# A nanobody on the helical face of FlgN

The nanobody covers a patch of neighbouring helices and a short connecting loop on FlgN, a flagellar biosynthesis protein from Clostridiaceae. This surface mixes hydrophobic side chains with charged ones.

The target sequence is: MLLELKHIMEEEYTVLKKLLEALREQNRYLVRREAFNLDKIVKILEERSKNVALLEMKRRKLTKNRPMREIIEEAKDDNLKKIYEDIVEVLQKMQFQKDTNEALIKHGMIFTHQMLRALNPNVEAKTYNSIGRSR

The starting nanobody is: QLQLVESGGGLVQAGGSMRLSCAASGSISNYIMGWHRQAPGKQRELVAAIFGSPTFYDDSVKGRFTISRDNTKNTVYLQMNSLKVEDTAVYYCARAGLLNGGGDYWGQGTQVTVSS

This is the structural model for those sequences.
């Protein structure tokens, strides 16, 4: 059980790092307004999220849904504790990056509408680019 | 402190349908959300789970139950169709942190009773 648990957690850590990388790419595409890449990264995010969920369920089946802190305390295995702590750190970074990306999506859409109205308040049908106004 | 509040349980005849809801007081978007059930004298068992788009079901409910979520409302749903007497249990909503870094969060449960 302990050796198999370490292998599952190491694999989970690897997939979590890949998911964090994809979230960071999503951030870059949001900031740079790269619409085609935004469509592609969504599929990658979904695929990597699936892999994380599969590994977590495999781990929970092996541990019979017991809390990892309890298992680590009983095992007294420094290597297992380190793997666990590394994963917790990645999860914190993922939460931050995901919250940042969600805020950009929400405020980016609001900002675009506000900018279009500010640049051309008289006529909604006109293109702002042909007017060339900036503020 | 995260809170999970289940609703929608009750009494239903076999073959009927019921929809459970679980409202979370905080974000669910980076978590495995799940429905578990516990029949009298039995161990709590996972029924369905969702993480992002992927869903997972116990074989006993596959094809009859559907888990879904609305991240903007921090709410998880369980649509239960073709209910059987053996589906009678207290149903618990759970939020599972990956590697359950501080333990799981559980709702207080909602009773589902399926009568013959």
């Amino acid at each position: 059980m302990l050796l198999e648990l370490k292998h599952i957690m190491e694999e989970e850590y690897t997939v979590l790092k890949k998911l964090l990388e994809a979230l960071r790419e999503q951030n870059r595409y949001l900031v740079r307004r790269e619409a085609f890449n935004l469509d592609k990264i969504v599929k990658i995010l979904e695929e990597r999220s699936k892999n994380v969920a599969l590994l977590e369920m495999k781990r929970r089946k092996l541990t019979k849904n017991r809390p990892m802190r309890e298992i680590i305390e009983e095992a007294k295995d420094d290597n297992l504790k380190k793997i666990y702590e590394d994963i917790v750190e990645v999860l914190q970074k993922m939460q931050f990056q995901k919250d940042t990306n969600e805020a950009l999506i929400k405020h980016g859409m609001i900002f675009t509408h506000q900018m279009l109205r500010a640049l051309n308040p008289n006529v909604e049908a006109k293109t702002y680019n042909s007017i060339g106004r900036s503020r | 402190q995260l809170q999970l509040v289940e609703s929608g349980g009750g009494l239903v005849q076999a073959g009927g349908s019921m929809r459970l809801s679980c409202a979370a007081s905080g974000s669910i978007s980076n978590y495995i959300m799940g429905w578990h059930r516990q029949a009298p004298g039995k161990q709590r068992e996972l029924v369905a789970a969702i993480f992002g788009s992927p869903t997972f079901y116990d074989d006993s409910v596959k094809g009859r139950f559907t888990i879904s979520r609305d991240n903007t409302k921090n709410t998880v749903y369980l649509q239960m169709n073709s209910l059987k007497v053996e589906d009678t249990a207290v149903y618990y909503c759970a939020r599972a942190g990956l590697l359950n870094g501080g333990g799981d969060y559980w709702g207080q449960g909602t009773q589902v009773t399926v009568s013959s």

Numbering runs sequentially along each chain and follows no antibody scheme. All structures and outcomes here are computed predictions, untested by experiment.

At the outset, the binder's CDR2 lies along the target helix bearing A53 and M57, while CDR1 reaches target Q95 and K98. CDR3 meets target E56 and R60 and extends toward target Y84, I87 and L91. Each mutant is made from the working design, the best one so far, and compared with it.

## CDR1 and CDR3 against the helices

Introduced into the binder, S29H+Y31N gives a lower predicted affinity. Neither original CDR1 residue keeps a steady contact with the target, and the mutant cannot be placed reliably, so contacts do not explain the loss. The starting sequence remains the working design.

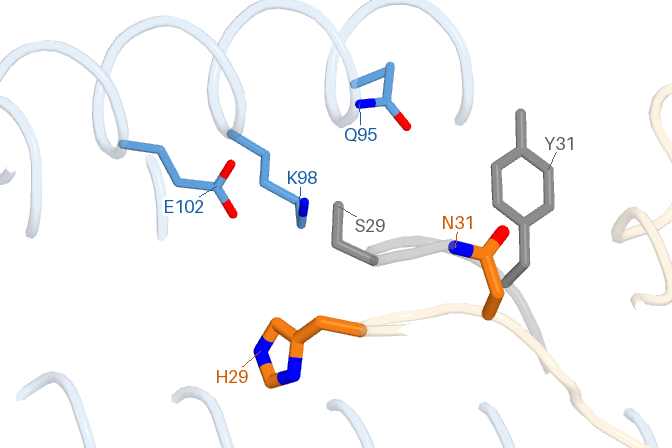
S29H+Y31N is shown near target Q95, K98 and E102, with old side chains in gray, new ones in orange and target residues in blue. Only one of the repeated predictions is pictured each time, with dashes for its possible hydrogen bonds; a bond that most other predictions lack is treated as absent in the text.

The A96F+L99Q variant is predicted to bind more strongly. Binder A96 only grazes target R60, whereas F96 rests against both E56 and R60. Binder Q99 touches target L91 but gives up the leucine's packing on R59, Y84 and I87 and its backbone hydrogen bond to E56. Nearby, binder L98 gains a backbone bond to target Y84. The new ring may outweigh the lost packing, though neither swap is tested alone. Both enter the working design.

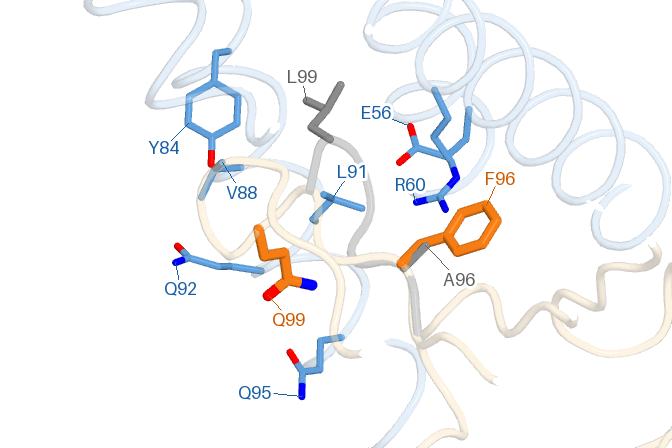
A96F+L99Q is shown with target E56, R60, Y84 and L91, the old binder laid onto the new pose.

## Around target M57 and Y84

If the binder takes on A49R+F96L, its engagement with the target is expected to be severely impaired. Binder A49 lightly touches target M57, and F96 covers E56 and R60. With no dependable pose for the mutant, one can only suspect that added positive charge near target R60, or loss of the flat ring, is costly. Neither swap is kept.

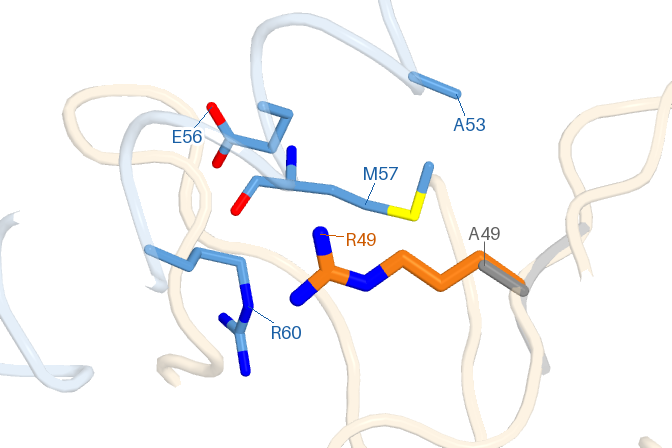
A49R is laid onto the earlier pose beside target A53, M57 and R60.

Consider F56W+G103L, which is predicted to worsen binding greatly. Binder F56 lies across target K50, A53, L54 and M57, while G103 just brushes P67. The mutant finds no clear placement and is set aside. Tryptophan may fit the helix poorly, or leucine may restrict a bend that glycine allows.

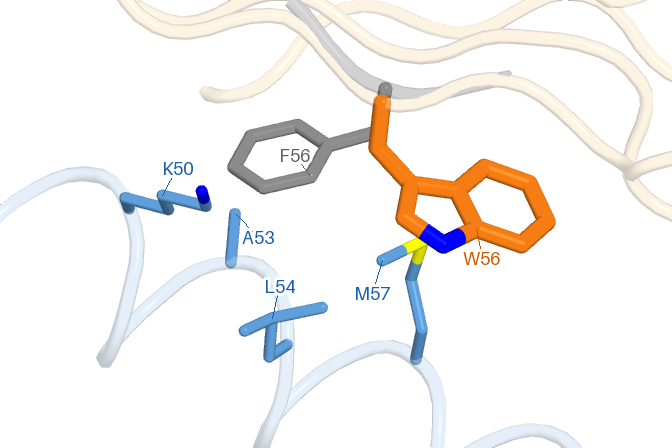
F56W is laid onto the earlier pose beside target K50, A53, L54 and M57.

Introducing S29K+L98M sharply compromises the computed affinity. Binder L98 nestles among target R59, Y84, I87 and L91, and S29 sits at the fringe, by target K98 and E102. A more flexible methionine might fill the leucine's site less well, but there is no trustworthy mutant pose to confirm this. The working design stands.

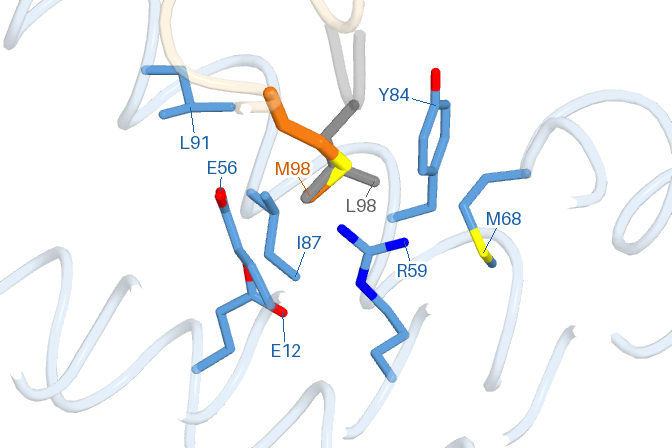
L98M is shown among target R59, Y84, I87 and L91.

## CDR2 and the tip of CDR3

The F51L+F56Y+G102S variant is predicted to bind far less strongly. Binder F51 contacts target L19, S49, V52 and A53, F56 lies on the helix around M57, and G102 skims the target loop. The mutant's position is uncertain. Altering both CDR2 rings may spoil their hydrophobic fit, although the serine could also contribute. All three swaps are dropped.

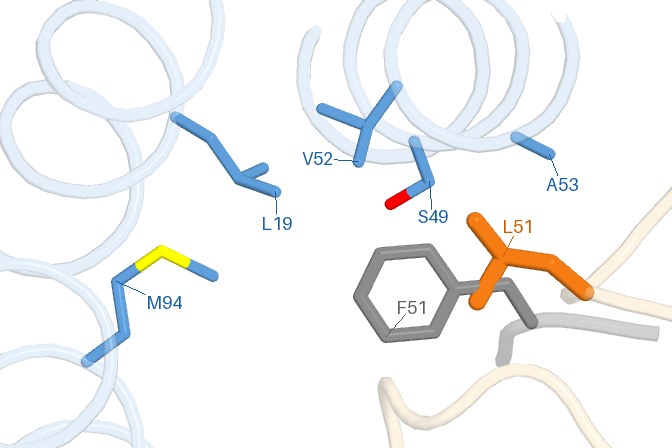
F51L is shown with target L19, S49, V52 and A53.

If the binder takes on Q99L+G101P+G102E, its modelled engagement is greatly enhanced. The pose shifts, and the restored L99 packs against target Y84 and I87 as well as L91, with backbone hydrogen bonds to E56 and R59. Binder P101 trades the glycine's backbone bonds to target M68, R69 and Y84 for packing on R60, N65 and P67. Binder E102 turns a glancing contact into packing on target P67 and a salt bridge with R69.

Hydrophobic burial, a stiffer loop and charge pairing could each help, and their shares cannot be separated. All three swaps are carried forward.

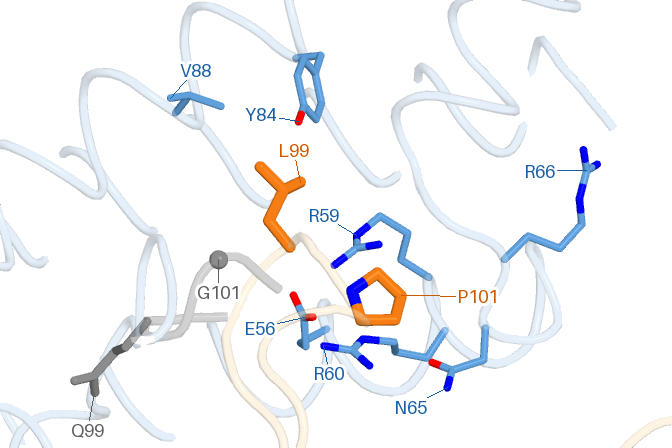
Q99L and G101P are shown with target E56, R59, R60, N65 and Y84, the old binder laid onto the new pose.

Consider N30L+F51Y+L98Y, which is expected to weaken binding markedly. Binder L30 reaches target K98, where N30 has no steady partner. Binder Y51 adds a hydrogen bond to target S49, and Y98 keeps the leucine's contacts with V52, E56 and L91. The pose moves, and binder P101 slips from target P67 to R66. These contacts hardly explain so large a loss, and the swaps are left behind.

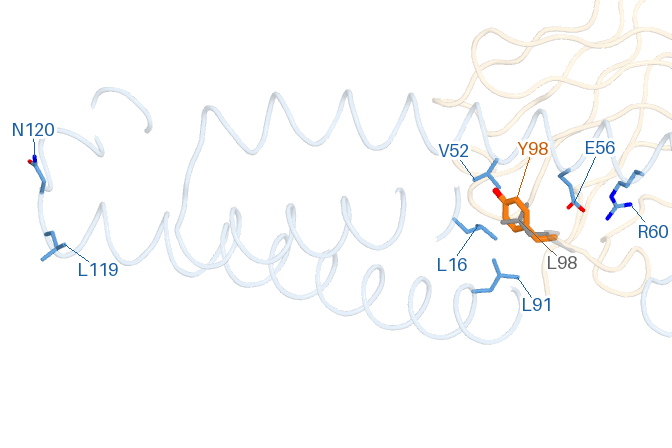
L98Y is shown with target V52, E56 and L91.

Introduced together, I32V+G97D gives a much poorer predicted affinity. Binder I32 sits against target A53, E56 and M57, and the backbone of G97 hydrogen-bonds to R60. No reliable pose emerges. The shorter valine may lose packing, or aspartate may sit badly near the negative charge of target E56. Neither is retained.

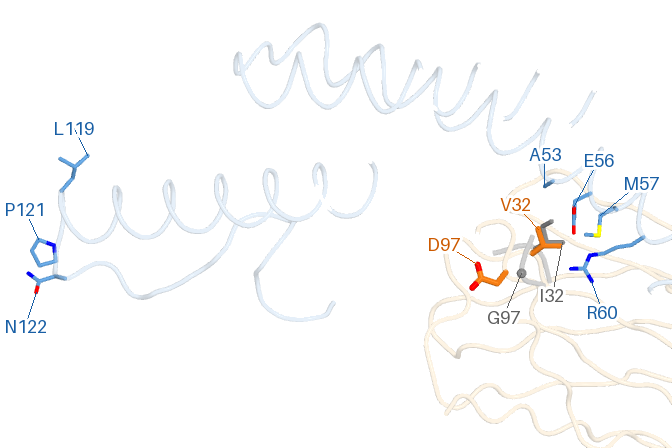
I32V+G97D is shown with target A53, E56, M57 and R60.

## The rim of the interface

The S27F+G103Y variant is predicted to bind much more weakly. Neither binder position holds a steady contact before or after the swaps, although binder P101 loses touch with target P67. An indirect effect on loop shape is possible, but the contacts leave the size of the drop unexplained. The working design is unchanged.

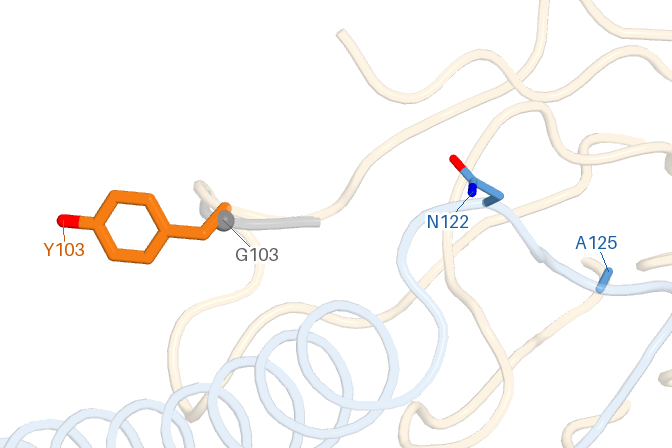
G103Y is shown with target N122 and A125.

If the binder takes on P54V, its engagement is expected to be enhanced. Valine meets the same target residues as proline, K50 and L54, so the gain belongs to this swap without any new partner to explain it. Perhaps the branched side chain fits better, or the CDR2 backbone relaxes. V54 joins the working design.

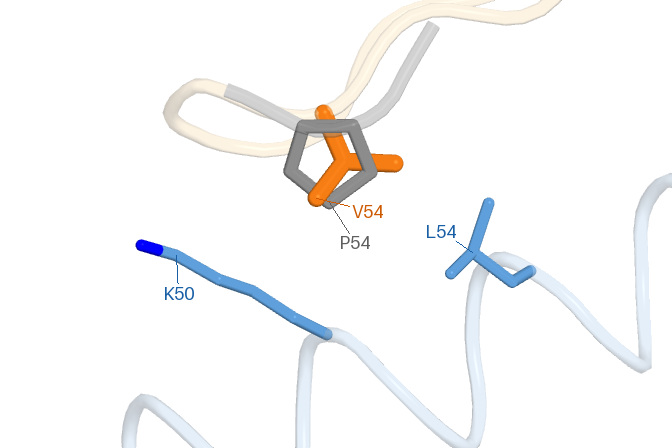
P54V is shown against target K50 and L54.

## Target R60 and the neighbouring groove

Consider F96E+D104N, which is modelled as far worse for binding. Binder E96 still lies against target R60 and now forms a salt bridge with it, but N104 loses the aspartate's bridge to that arginine. Binder P101 also leaves R60, and N100 loses a hydrogen bond to target Y84. A relocated charge apparently cannot replace the combination of ring and aspartate, so F96 and D104 stay.

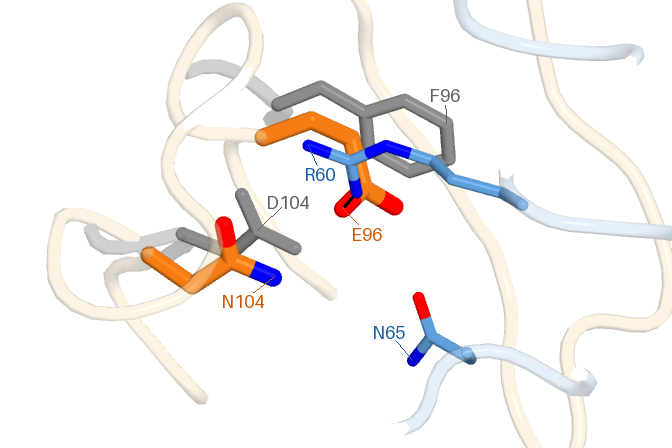
F96E+D104N is shown with target R60 and N65.

Introduced into the binder, G97V+L99Y gives an improved predicted affinity. Binder V97 preserves the backbone bond to target R60. Binder Y99 retains the leucine's packing on target Y84, I87 and L91, extends it to M9, E12, R59 and M68, and hydrogen-bonds to E12. Its backbone bond to target E56 survives, while that to R59 goes.

Tyrosine seems suited to this groove between helices, offering a ring to the hydrophobic walls and a hydroxyl to the glutamate. The valine may also contribute, and both swaps are kept.

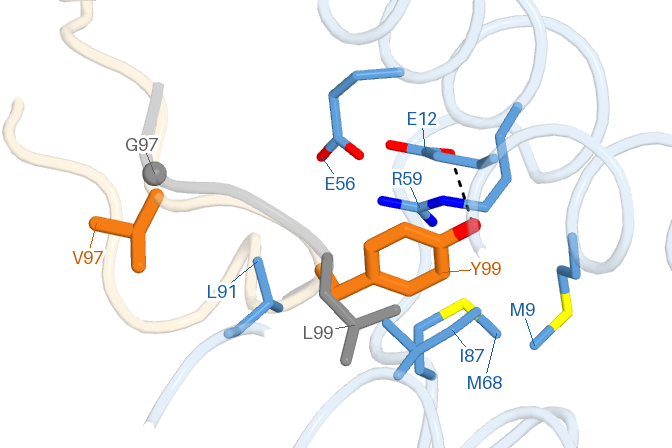
G97V+L99Y is shown with target M9, E12, E56, M68 and L91.

The F51T+V97Q variant is predicted to bind less strongly. Binder F51 spans target S49, K50 and A53, but T51 reaches only A53. Binder Q97 maintains the backbone bond to target R60, while the pose shifts and V54 loses contact with target M57. Reduced coverage of the helix is a plausible cause, though the glutamine is not ruled out. Neither swap goes forward.

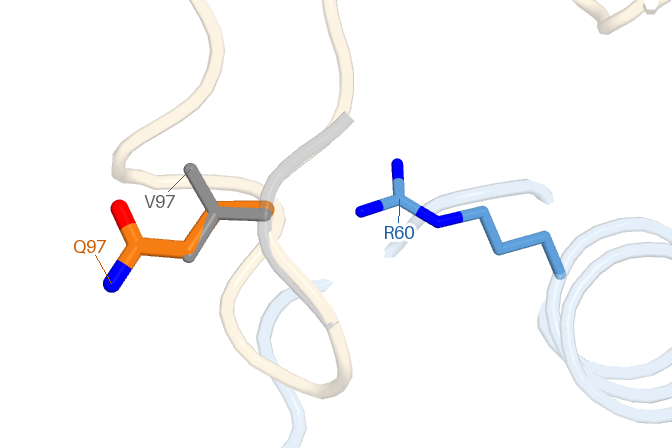
V97Q is shown beside target R60.

If the binder takes on F96D+Y99S, its computed engagement is badly impaired. The swaps remove both the ring on target R60 and the ring in the groove, and the mutant has no convincing pose. Short polar side chains presumably cannot cover the same surface. The working design keeps both aromatics.

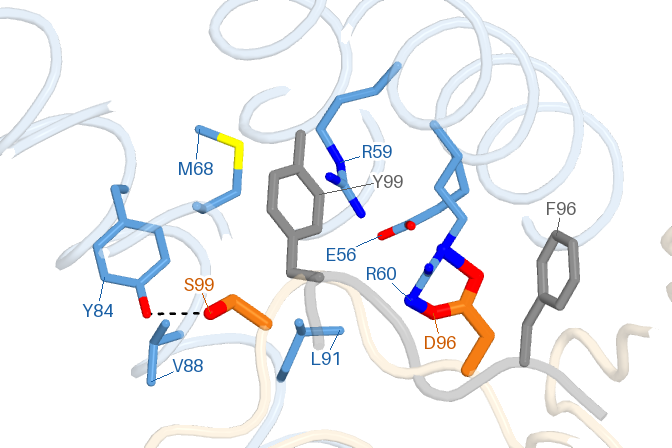
F96D+Y99S is shown with target R59, R60, M68, Y84 and L91.

## From target M57 to the connecting loop

Consider A49F+P101Y, which is predicted to worsen binding substantially. Binder F49 extends the alanine's contact with target M57 to A53 and L54. Binder Y101 keeps the proline's partners, target R60 and N65, adds R66 and P67, and hydrogen-bonds to R59. However, binder V54 and F56 both lose target M57, and F56 also loses K61. The new contacts may not repay the loss of proline's rigidity, and the pair is dropped.

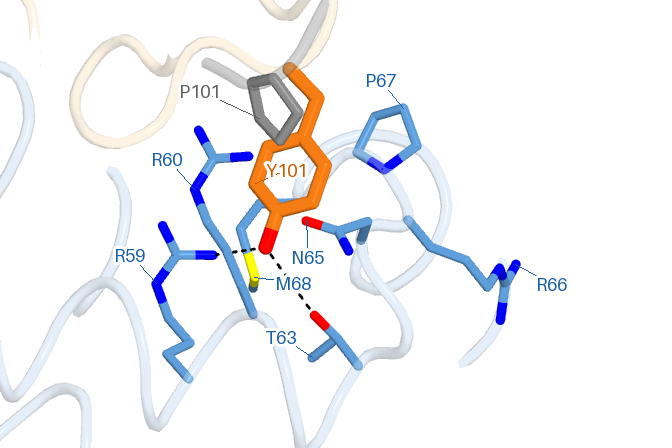
P101Y is shown with target R59, R60, N65, R66 and P67.

Introducing L98K+D104K leaves the expected affinity heavily compromised. Binder L98 rests on target E56 and L91, and D104 pairs with R60. The mutant cannot be positioned with confidence, but one lysine would plausibly bring charge to a partly hydrophobic site and the other would repel the arginine. Neither is adopted.

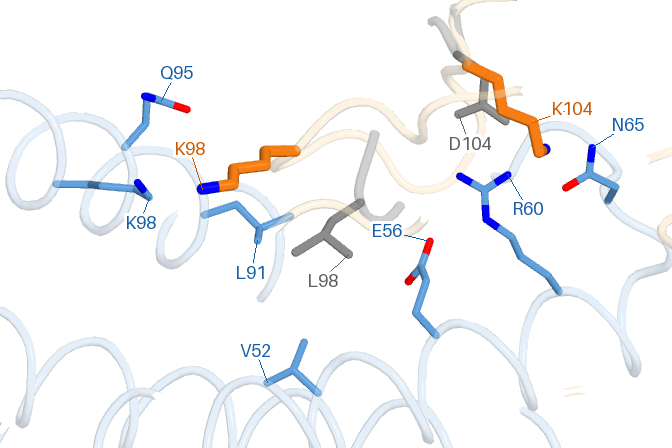
L98K+D104K is laid onto the earlier pose beside target E56, R60 and L91.

The A49W variant is predicted to bind about as strongly as the working design. Binder W49 touches target A53 and L54 as well as M57, but the pose shifts, and V54 and F56 lose the same contacts as in A49F+P101Y. Bulk here seems to exchange one set of contacts for another, which points toward P101Y as the likelier liability in that pair. A49 stays.

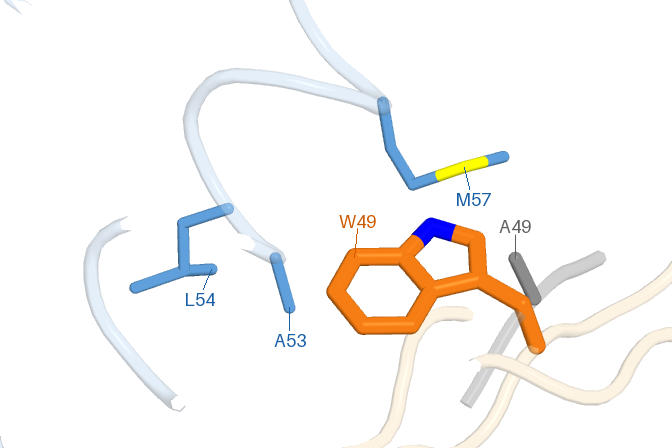
A49W is shown against target A53, L54 and M57.

## The interface as a whole

The best design of the series carries P54V+A96F+G97V+L99Y+G101P+G102E. Its interface is modelled with confidence, and it is predicted to bind far better than the starting nanobody.

Its sequence is: QLQLVESGGGLVQAGGSMRLSCAASGSISNYIMGWHRQAPGKQRELVAAIFGSVTFYDDSVKGRFTISRDNTKNTVYLQMNSLKVEDTAVYYCARFVLYNPEGDYWGQGTQVTVSS

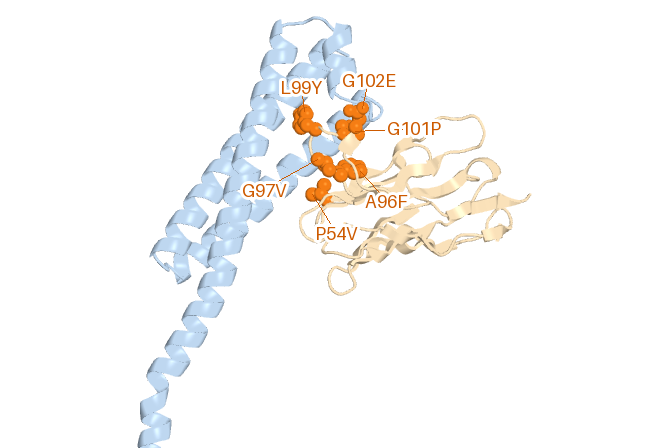
The whole complex is shown with the target in pale blue, the binder in pale orange and side chains that differ from the start as orange spheres.

The predictions favor a CDR3 that combines packing with matched charges. Binder Y99 fills the groove and reaches target E12, with L98 alongside on target L91. Target R60 is best served by a ring at binder position 96, a backbone hydrogen bond from 97 and an aspartate at 104. Against the target loop, the favored pair is binder P101 and E102, whose negative charge meets target R69. Along the helix from target S49 to K61, the preference is for hydrophobic CDR2 side chains: F51, V54 and F56.

The predictions disfavor replacing the binder's rings at 51, 96 and 99 with small polar residues, removing or reversing the charge at 104, and putting large side chains at 101 or 103. Extra bulk at 49 brings no expected gain. Most of these preferences come from combined swaps, so they are firmer for groups of residues than for any single position.